The target is a patatin-like phospholipase family protein from Anaerolineaceae.

Target sequence: MSDIVIALGGGGIKGISHIGVLSRLEKAGFRIRAIAGTSAGSIVGALYAAGLLPDQIANLICGVDQTKLFGRKPNDGPSLLGVTGLTDALSEILGTKTFEELSIPFACTAVDLHTSQEIILNSGSVLDSILASSAFPGIFPPRSVGKALLVDGAVLDPVPVALARWLHPGLPVVAVCLSPQPEKWAHLTPPSIPANSPIPKPIFEQISKLRIAQSFQIFSQSMDIISRQMAELRMQSENPDVIIRPDVEKYGLLDYVNPEELILEGDLAACKIIPALQKSTRFVAKIARTLAGEARLPGKKLEIPKRE

Starting minibinder sequence: MSFFMLMYLFVAFMMFMNQLGFYYKRAKKKGDKKRAKQAYEFMEKLFKPMIEVIETGKGEEAFFDEYDASVDFLRS

Computed backbone of the complex, before any changes:
């Protein structure tokens, strides 16, 4: 039984592939002792840290009745749609659970727009913390917490390697990065029309001509470029022992995707790196990490209080 | 309405359209031409009011009327 820590990166719907990674690592005999998560990685990470098996996480996410997402209250304004089905399912599992009540150490990242600092969420309300970690600019509004105004941690720390190392020093750090490796960047095509859109093409083409749709495309592509550059720079500096990259670059932020395909890509990517991960758990590598010095917290702690 | 508020509205609209689109694809796969046509028509009906809200800031009531009808359809 080989002990590891894991950093689960952000990536919207692509984060479903984390489930396949977790499943493969468990099947390969690794024990996950702590999890750091950013954005979608914080959602999967929190569910796992709460004691759910990868199959249970998959069933939860795939079993959301999305017709319940779209109810509204009579007083709702133009911000009429909560994507609340997943939030409701998360609330059923996590409830008022705090970080201390989790089965393994867990922390997630956010960014405070007022101070421009990375924020570490590792105490208080788990549910409210992962919602703050997932408040991606342009997709979801920022979340106010006291004097802080929080957005998605991917703005500064898309793959939270330093945080994972801090949670359990001395263990191999496995990074799961949902963006392609730098060698592939020159060959990426911007997603212009999703191949798997459930919206009929005549309607989708009308939508794609809207100025707001074009602005969203430019903004989301710009944020994607910034995020994958930040991920590579941070990973070069923080030096995870292994990097797992599910082959999911072909899925856009608003694409509808069969969750089983994403889970499979996570499983395949994890399988590929098992030999390298086994090498990193050996005694000599363990001693080298112990001698390398102390792990540093990559941001400032903030607690989102438990709901009463 | 600020640019980011329009972007949030657009994202929410796309997520809802994806649900109607998913319903449409399932109905087509089952050979239920009537339900597939209804889903397609709801997507078309919702599109114009949403454009009016985005481009003019007006027409929220008409949009919510079509939205509520679409939700009722999805639940039937």
């Amino acid at each position: 039984m080989s002990d590891i820590v894991i950093a689960l990166g952000g990536g919207g719907i692509k984060g479903i592939s984390h489930i396949g990674v977790l499943s493969r690592l468990e099947k390969a005999g690794f024990r996950i002792r702590a999890i750091a998560g950013t954005s979608a990685g914080s959602i999967v990470g929190a569910l796992y840290a709460a004691g759910l098996l990868p199959d249970q996480i998959a069933n939860l996410i795939c079993g959301v009745d999305q017709t319940k997402l779209f109810g509204r209250k009579p007083n709702d304004g133009p911000s009429l749609l909560g994507v609340t089905g997943l939030t409701d399912a998360l609330s059923e599992i996590l409830g008022t659970k705090t970080f201390e009540e989790l089965s393994i150490p867990f922390a997630c990242t956010a960014v405070d727009l007022h101070t421009s600092q990375e924020i570490i969420l590792n105490s208080g309300s788990v549910l409210d913390s992962i919602l703050a970690s997932s408040a991606f600019p342009g997709i979801f509004p920022p979340r106010s917490v006291g004097k802080a105004l929080l957005v998605d941690g991917a703005v500064l720390d898309p793959v939270p390697v330093a945080l994972a190392r801090w949670l359990h020093p001395g263990l191999p750090v496995v990074a799961v990065c949902l963006s392609p490796q730098p060698e592939k960047w020159a060959h990426l095509t911007p997603p212009s029309i999703p191949a798997n859109s459930p919206i009929p093409k005549p309607i989708f083409e009308q939508i794609s001509k809207l100025r707001i749709a074009q602005s969203f495309q430019i903004f989301s592509q710009s944020m994607d470029i910034i995020s994958r550059q930040m991920a590579e720079l941070r990973m070069q500096s923080e030096n995870p022992d292994v990097i797992i990259r599910p082959d999911v670059e072909k899925y856009g932020l608003l694409d509808y995707v069969n969750p089983e395909e994403l889970i499979l890509e996570g499983d395949l990517a994890a399988c590929k790196i098992i030999p390298a991960l086994q090498k990193s758990t050996r005694f000599v590598a363990k001693i080298a990490r112990t001698l390398a010095g102390e792990a540093r917290l990559p941001g400032k702690k903030l607690e989102i209080p438990k709901r009463e | 309405m600020s640019f980011f508020m329009l972007m949030y509205l657009f994202v929410a609209f796309m997520m809802f359209m994806n649900q109607l689109g998913f319903y449409y694809k399932r109905a087509k796969k089952k050979g239920d031409k009537k339900r597939a046509k209804q889903a397609y028509e709801f997507m078309e009906k919702l599109f114009k009011p949403m454009i009016e809200v985005i481009e003019t800031g007006k027409g929220e009531e008409a949009f919510f009327d079509e939205y509520d009808a679409s939700v009722d359809f999805l639940r039937s």

Every structure and every shift in binding described here comes from computation, not from measurement.

The first candidate combines the binder edits Y8V and M17Y, and it is predicted to diminish binding. In helix 1, Y8 lies against the target's G138, I139, F140 and P141, whereas the much shorter valine only grazes G138 and I139. Tyrosine at 17 keeps methionine's contact with target I199 and adds I203 and I207. The lost aromatic surface at 8 may outweigh that gain, though neither edit is tested alone. The starting design remains the current lead.

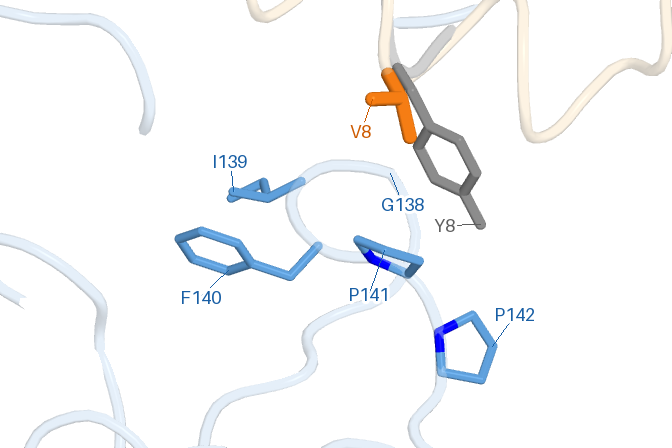
Y8V beside target residues G138 to P142, with the old side chain gray, the new one orange and the target's residues blue. Throughout, dashed lines are the polar contacts of just the one model drawn; the discussion ignores those that don't recur across predictions.

Next come F16M and F64W, which together are predicted to boost binding. Methionine at 16 gives up most of phenylalanine's contact with target F70. In helix 3, F64 meets target R72 and G77, while tryptophan spans R72, P78 and L81. The larger ring plausibly covers more nonpolar surface on this loop, but the credit belongs to the pair. Both edits enter the current lead.

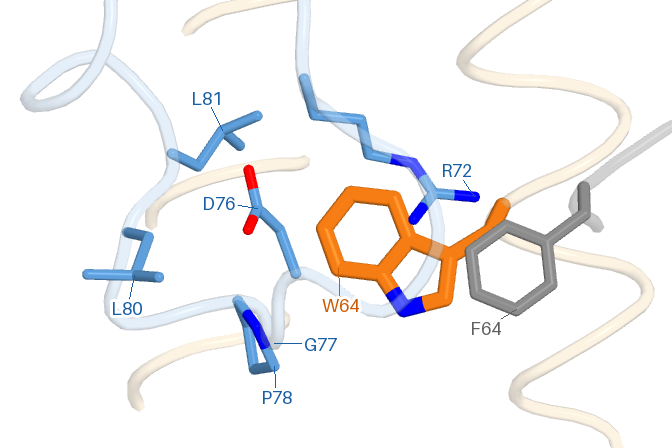
F64W with target R72, G77, P78 and L81.

With Y8F, predicted binding stays about level. Removing the hydroxyl shifts the modelled ring from target P78 and the G138 to P141 loop over to F70, L80, L81 and G82. Meanwhile, binder F4 picks up target F140 and P141, so a neighbouring aromatic may be covering part of the vacated surface. The current lead keeps Y8.

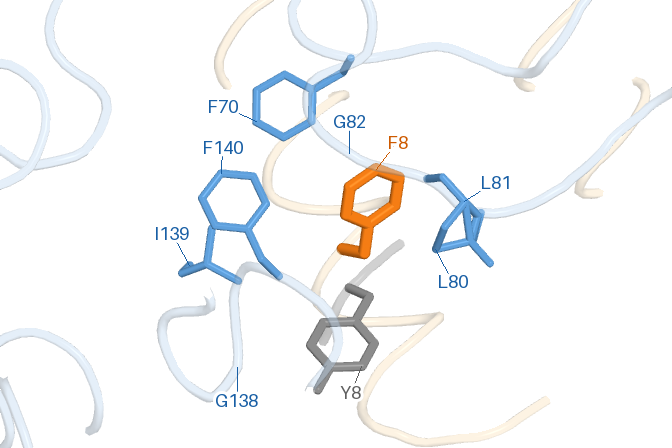
Y8F among target F70, L80 to G82, and G138 to F140.

A candidate carrying M14Q and F22L is predicted to leave binding much as it is. Binder M14 touches target I207 and L254, and the more polar glutamine retains only L254. Leucine at 22 holds on to target Y256 and adds P198. The edits could be individually harmless or could offset each other, and neither is kept.

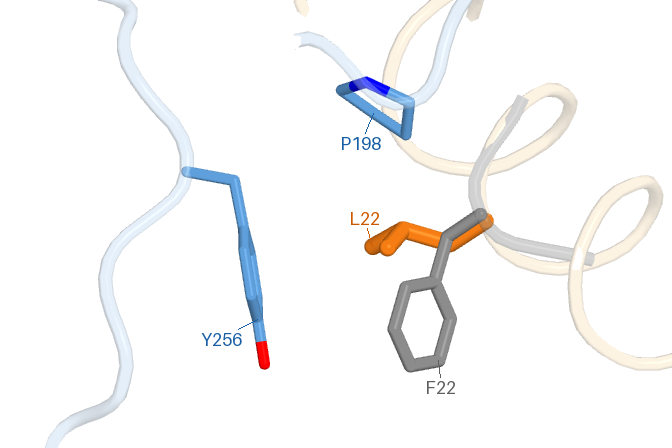
F22L next to target P198 and Y256.

Y67W makes no appreciable difference to predicted binding. The tyrosine, in helix 3, hydrogen bonds to the backbone of target F70 and rests against F70 and L81. Tryptophan lacks that bond and lies on T67 and F70. A new hydrogen bond from binder Y8 to the backbone of target G71 may compensate. Y67 stays.

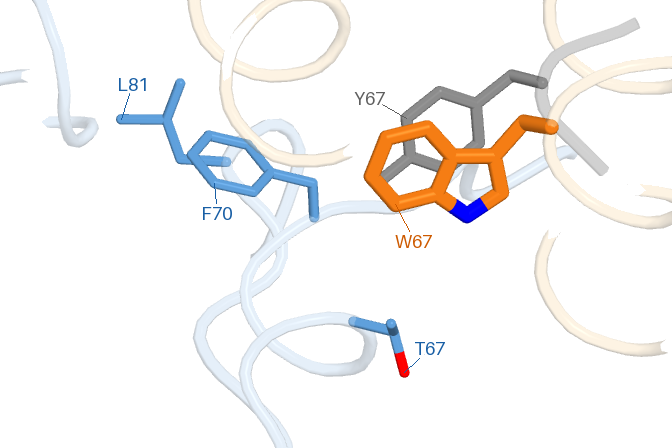
Y67W with target T67, F70 and L81.

For M43L in helix 2, the prediction is essentially unchanged binding. Both side chains sit against target P200 and I203. Methionine and leucine are nonpolar and similar in size, which probably lets either suit this patch. The edit is not carried forward.

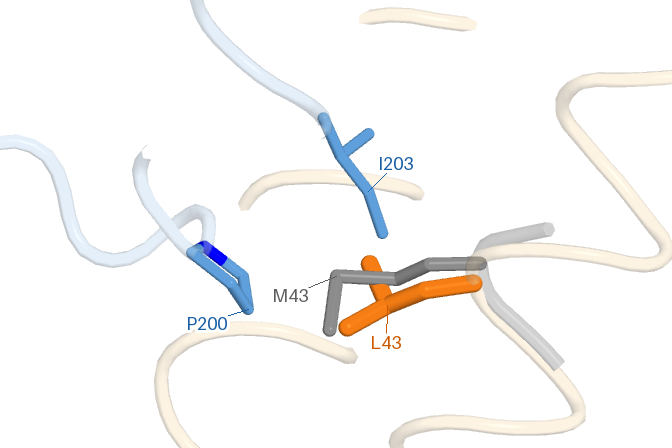
M43L beside target P200 and I203.

The M7V candidate is expected to bind about as well as the current lead. In helix 1, M7 reaches target G138, F216 and F219, while valine merely brushes G138 and I212. Methionine's flexible chain generally fits well against aromatic rings, and the contacts do not explain why losing it costs so little. M7 is retained.

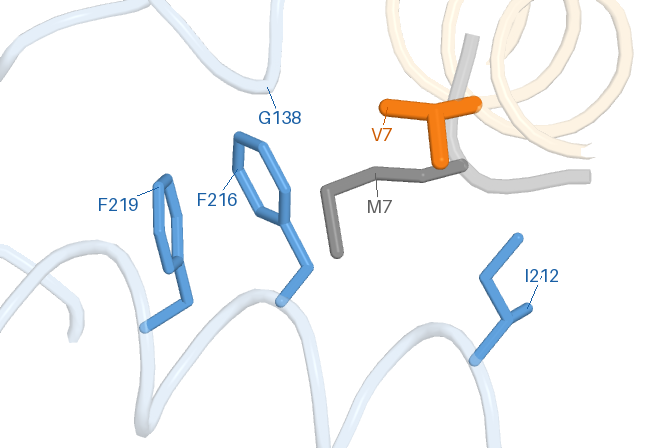
M7V with target G138, I212, F216 and F219.

Y40L has little effect on predicted binding. The helix 2 tyrosine leans on target P200 and I203, which leucine scarcely reaches. Binder M43 covers the same two residues, perhaps making the ring at 40 dispensable. The current lead is unchanged.

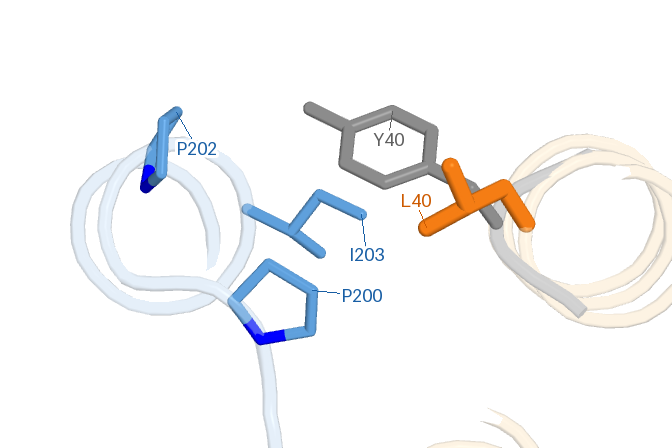
Y40L near target P200, P202 and I203.

Back at position 7, M7D is predicted neither to boost nor to diminish binding noticeably. Like valine, aspartate loses target F216 and F219 and makes only glancing contact with G138 and I212. Burying a charge among nonpolar groups is usually costly, so this short side chain may escape burial. Together, the two variants suggest that the interface depends little on M7, although it stays in the current lead.

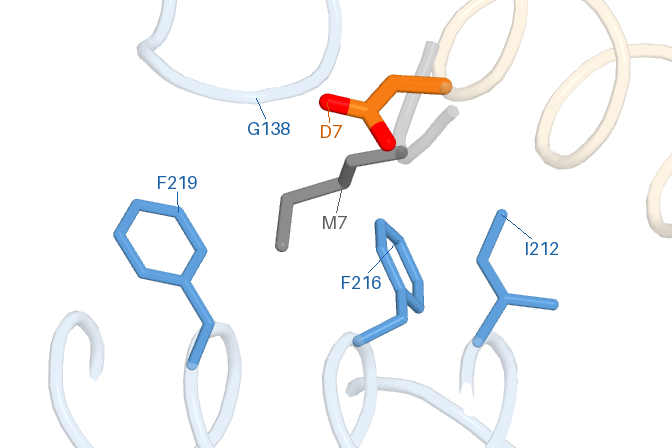
M7D with target G138, I212, F216 and F219.

The edit F13H is predicted to diminish binding sharply. In the current lead, F13 in helix 1 presses against target I207. With histidine there, the complex cannot be modelled reliably, so there are no new contacts to interpret. A polar ring is probably a poor partner for isoleucine, and it might also disturb the binder's own packing. Phenylalanine stays, and it shows that a modest footprint can belong to an important residue.

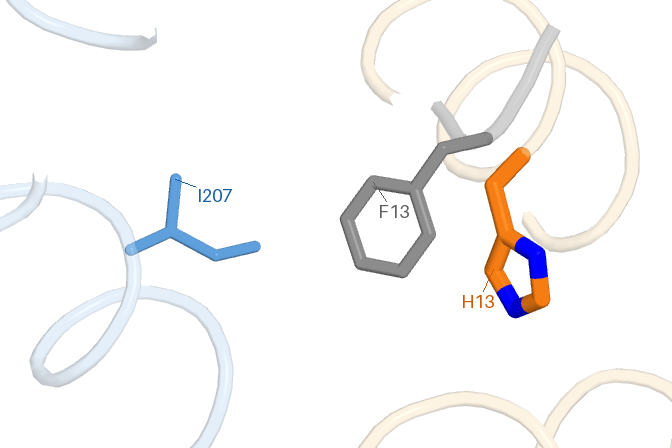
F13H beside target I207.

Pairing F47S with V71I leaves predicted binding roughly where it is. In helix 2, F47 lies along target Q206 and I207, whereas serine only skims I203. In helix 3, V71 hardly reaches target T67 and F70, and the larger isoleucine settles against T67. A gain on one helix may balance a loss on the other, but the pair cannot establish that. Neither edit is adopted.

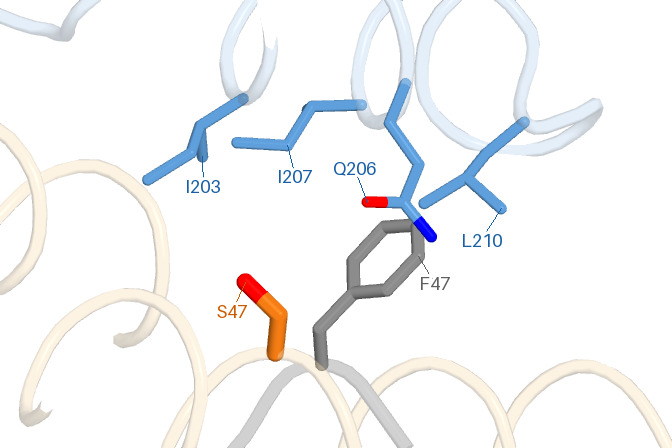
F47S with target I203, Q206, I207 and L210.

The candidate with F22A is predicted to boost binding. Phenylalanine at this helix 1 position touches target Y256, and alanine, despite its size, touches both Y256 and P198. Elsewhere, binder Y8 leaves target P78, meets F70 and hydrogen bonds to the G71 backbone. A small side chain may let the helix seat more comfortably between the target's loops. Leucine reaches the same two residues with no predicted benefit, albeit alongside M14Q, so the P198 contact alone is an uncertain explanation. F22A joins the current lead.

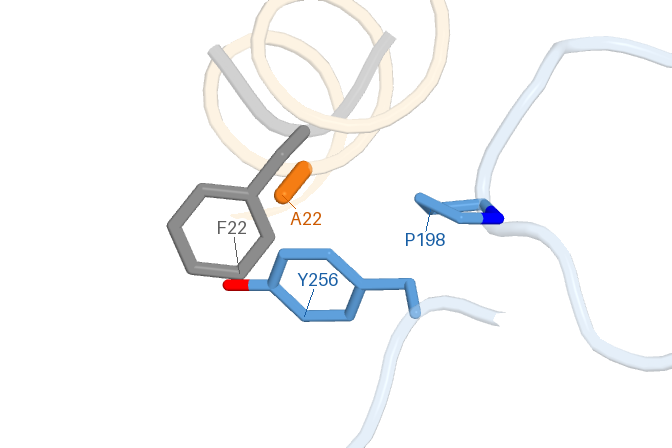
F22A next to target P198 and Y256.

Applied to this new background, M43L again leaves predicted binding about the same. Leucine preserves methionine's contacts with target P200 and I203, supporting the view that the two are interchangeable here. The distant binder Y8 also moves from target F70 and G71 to G138 and I139. Because it switches like this in many candidates, its placement is weak evidence for the cause of any outcome. M43 remains.

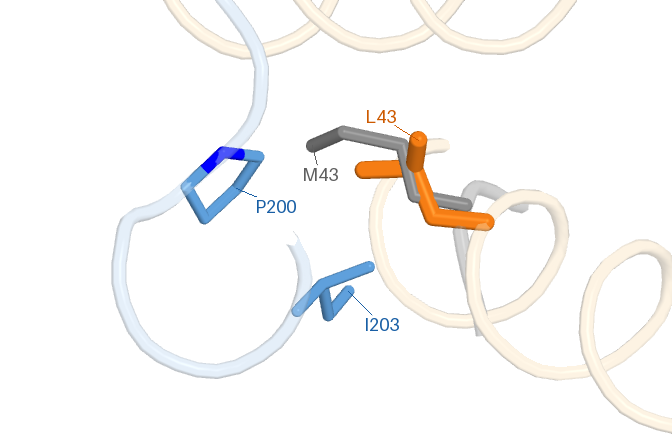
M43L with target P200 and I203.

Together, N18V and F47H are predicted to diminish binding. Binder N18 hydrogen bonds to target S197 and the backbone of L254, while touching P198 and Y256. Valine contacts P198, I199, L254 and Y256, but its side chain can form neither bond. At 47, histidine gains a hydrogen bond to target Q206 and gives up phenylalanine's contacts with I207 and L210. Since the candidate containing F47S tolerates the loss of that ring, suspicion falls more on N18V, though histidine could carry its own penalty. Both edits are dropped.

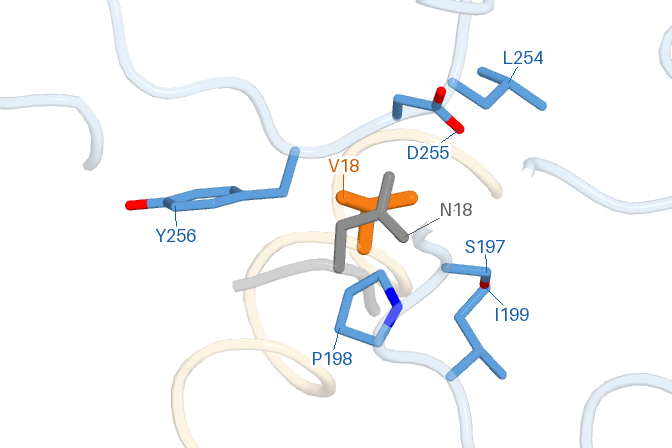
N18V among target S197 to I199 and L254 to Y256.

The helix 3 edits W64F and R75Y yield no clear change in predicted binding. In the current lead, W64 now rests on target F70, G71 and R72, and phenylalanine instead meets R72, G77, P78 and L81. Tyrosine at 75 touches target T67, removing both arginine's salt bridge with target D65 and its closeness to the like-charged K68. Those electrostatic effects may cancel. The result also cautions against crediting tryptophan alone for the earlier gain with F16M and F64W. The current lead keeps W64 and R75.

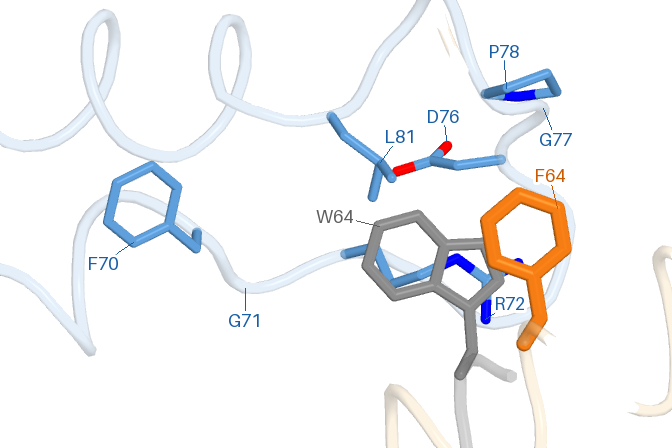
W64F with target F70 to R72, G77, P78 and L81.

In helix 2, I54D is predicted to boost binding. Isoleucine makes nonpolar contact with target L210 and I212. Aspartate keeps both neighbours, adds R211 and hydrogen bonds to the backbone of R211 and I212, while its own backbone also bonds to R211. These two target residues lie at the start of a helix, where backbone NH groups commonly lack partners and a negative charge is favorable. Aspartate probably caps that helix, which isoleucine's side chain cannot do. I54D is carried forward.

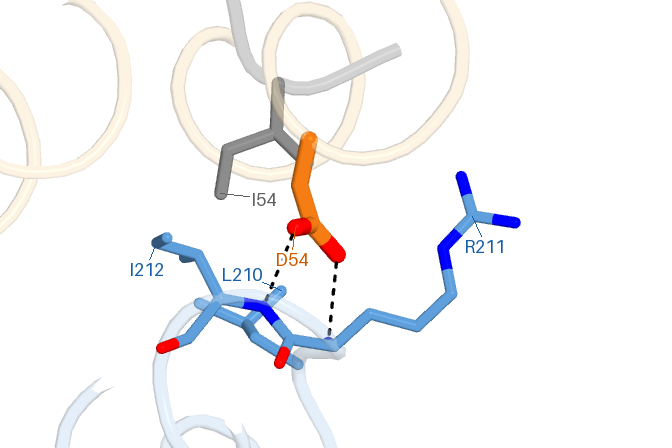
I54D beside target L210, R211 and I212.

With W64Y and Y67L, binding is predicted to hold about steady. Tyrosine at 64 retains tryptophan's contacts with target R72 and P78 but loses L81. Leucine at 67 still touches target F70, without tyrosine's backbone hydrogen bond or its contact with R72. As with Y67W, that bond appears dispensable. Neither edit is taken up.

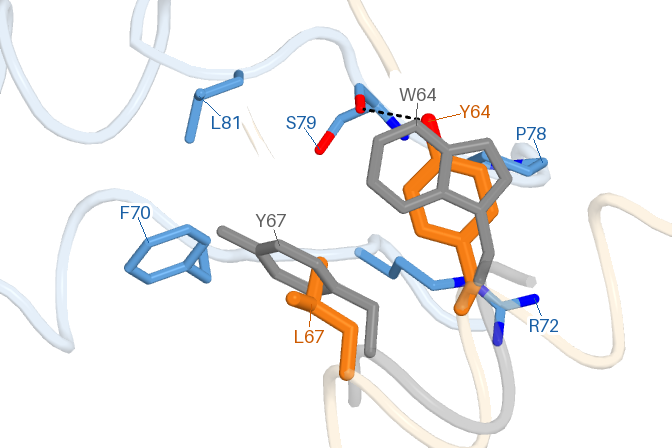
W64Y and Y67L with target F70, R72, P78 and L81.

The best design overall carries F16M, F22A, I54D and F64W. It is predicted to bind far better than the starting design, and its interface is modelled with confidence.

Its sequence: MSFFMLMYLFVAFMMMMNQLGAYYKRAKKKGDKKRAKQAYEFMEKLFKPMIEVDETGKGEEAFWDEYDASVDFLRS

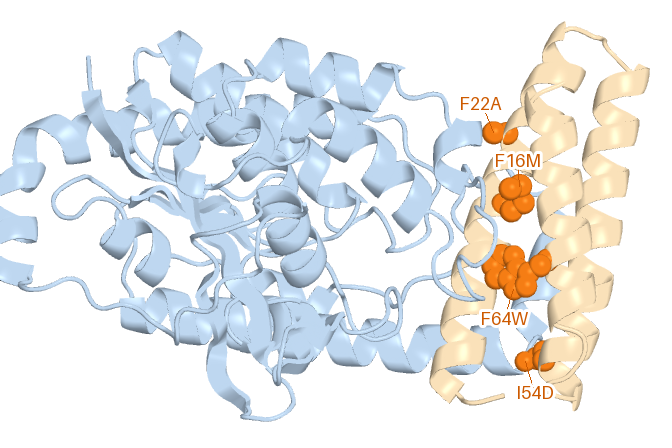
The whole final complex, with the target pale blue, the binder pale orange and the side chains that differ from the start as orange spheres.

Against this target, the predictions favor a broad nonpolar face with a few polar groups placed to meet the target's backbone. Binder helix 1 supplies most of that face. The clearest preference is for phenylalanine at 13, against target I207, where histidine is the substitution to avoid. Binder F10 and V11 meet target F216 and nearby nonpolar residues, though their importance is untested. At binder position 8, tyrosine and phenylalanine both serve, while valine appears only in an unfavorable pair. At 22, beside target Y256, small alanine is preferred to phenylalanine.

Among polar groups, the predictions favor aspartate at binder position 54, facing the backbone of target R211 and I212. They also support keeping asparagine at 18 for its bond to the backbone of target L254, and avoiding the combination of valine there with histidine at 47.

Along the target's stretch from F70 to L81, binder M16 and W64 are favored as a pair, although other aromatics at 64 do comparably in the combinations tried. Binder positions 7, 40, 43 and 67 tolerate the substitutions made there with little predicted change, so they offer the most evident freedom in choosing a side chain.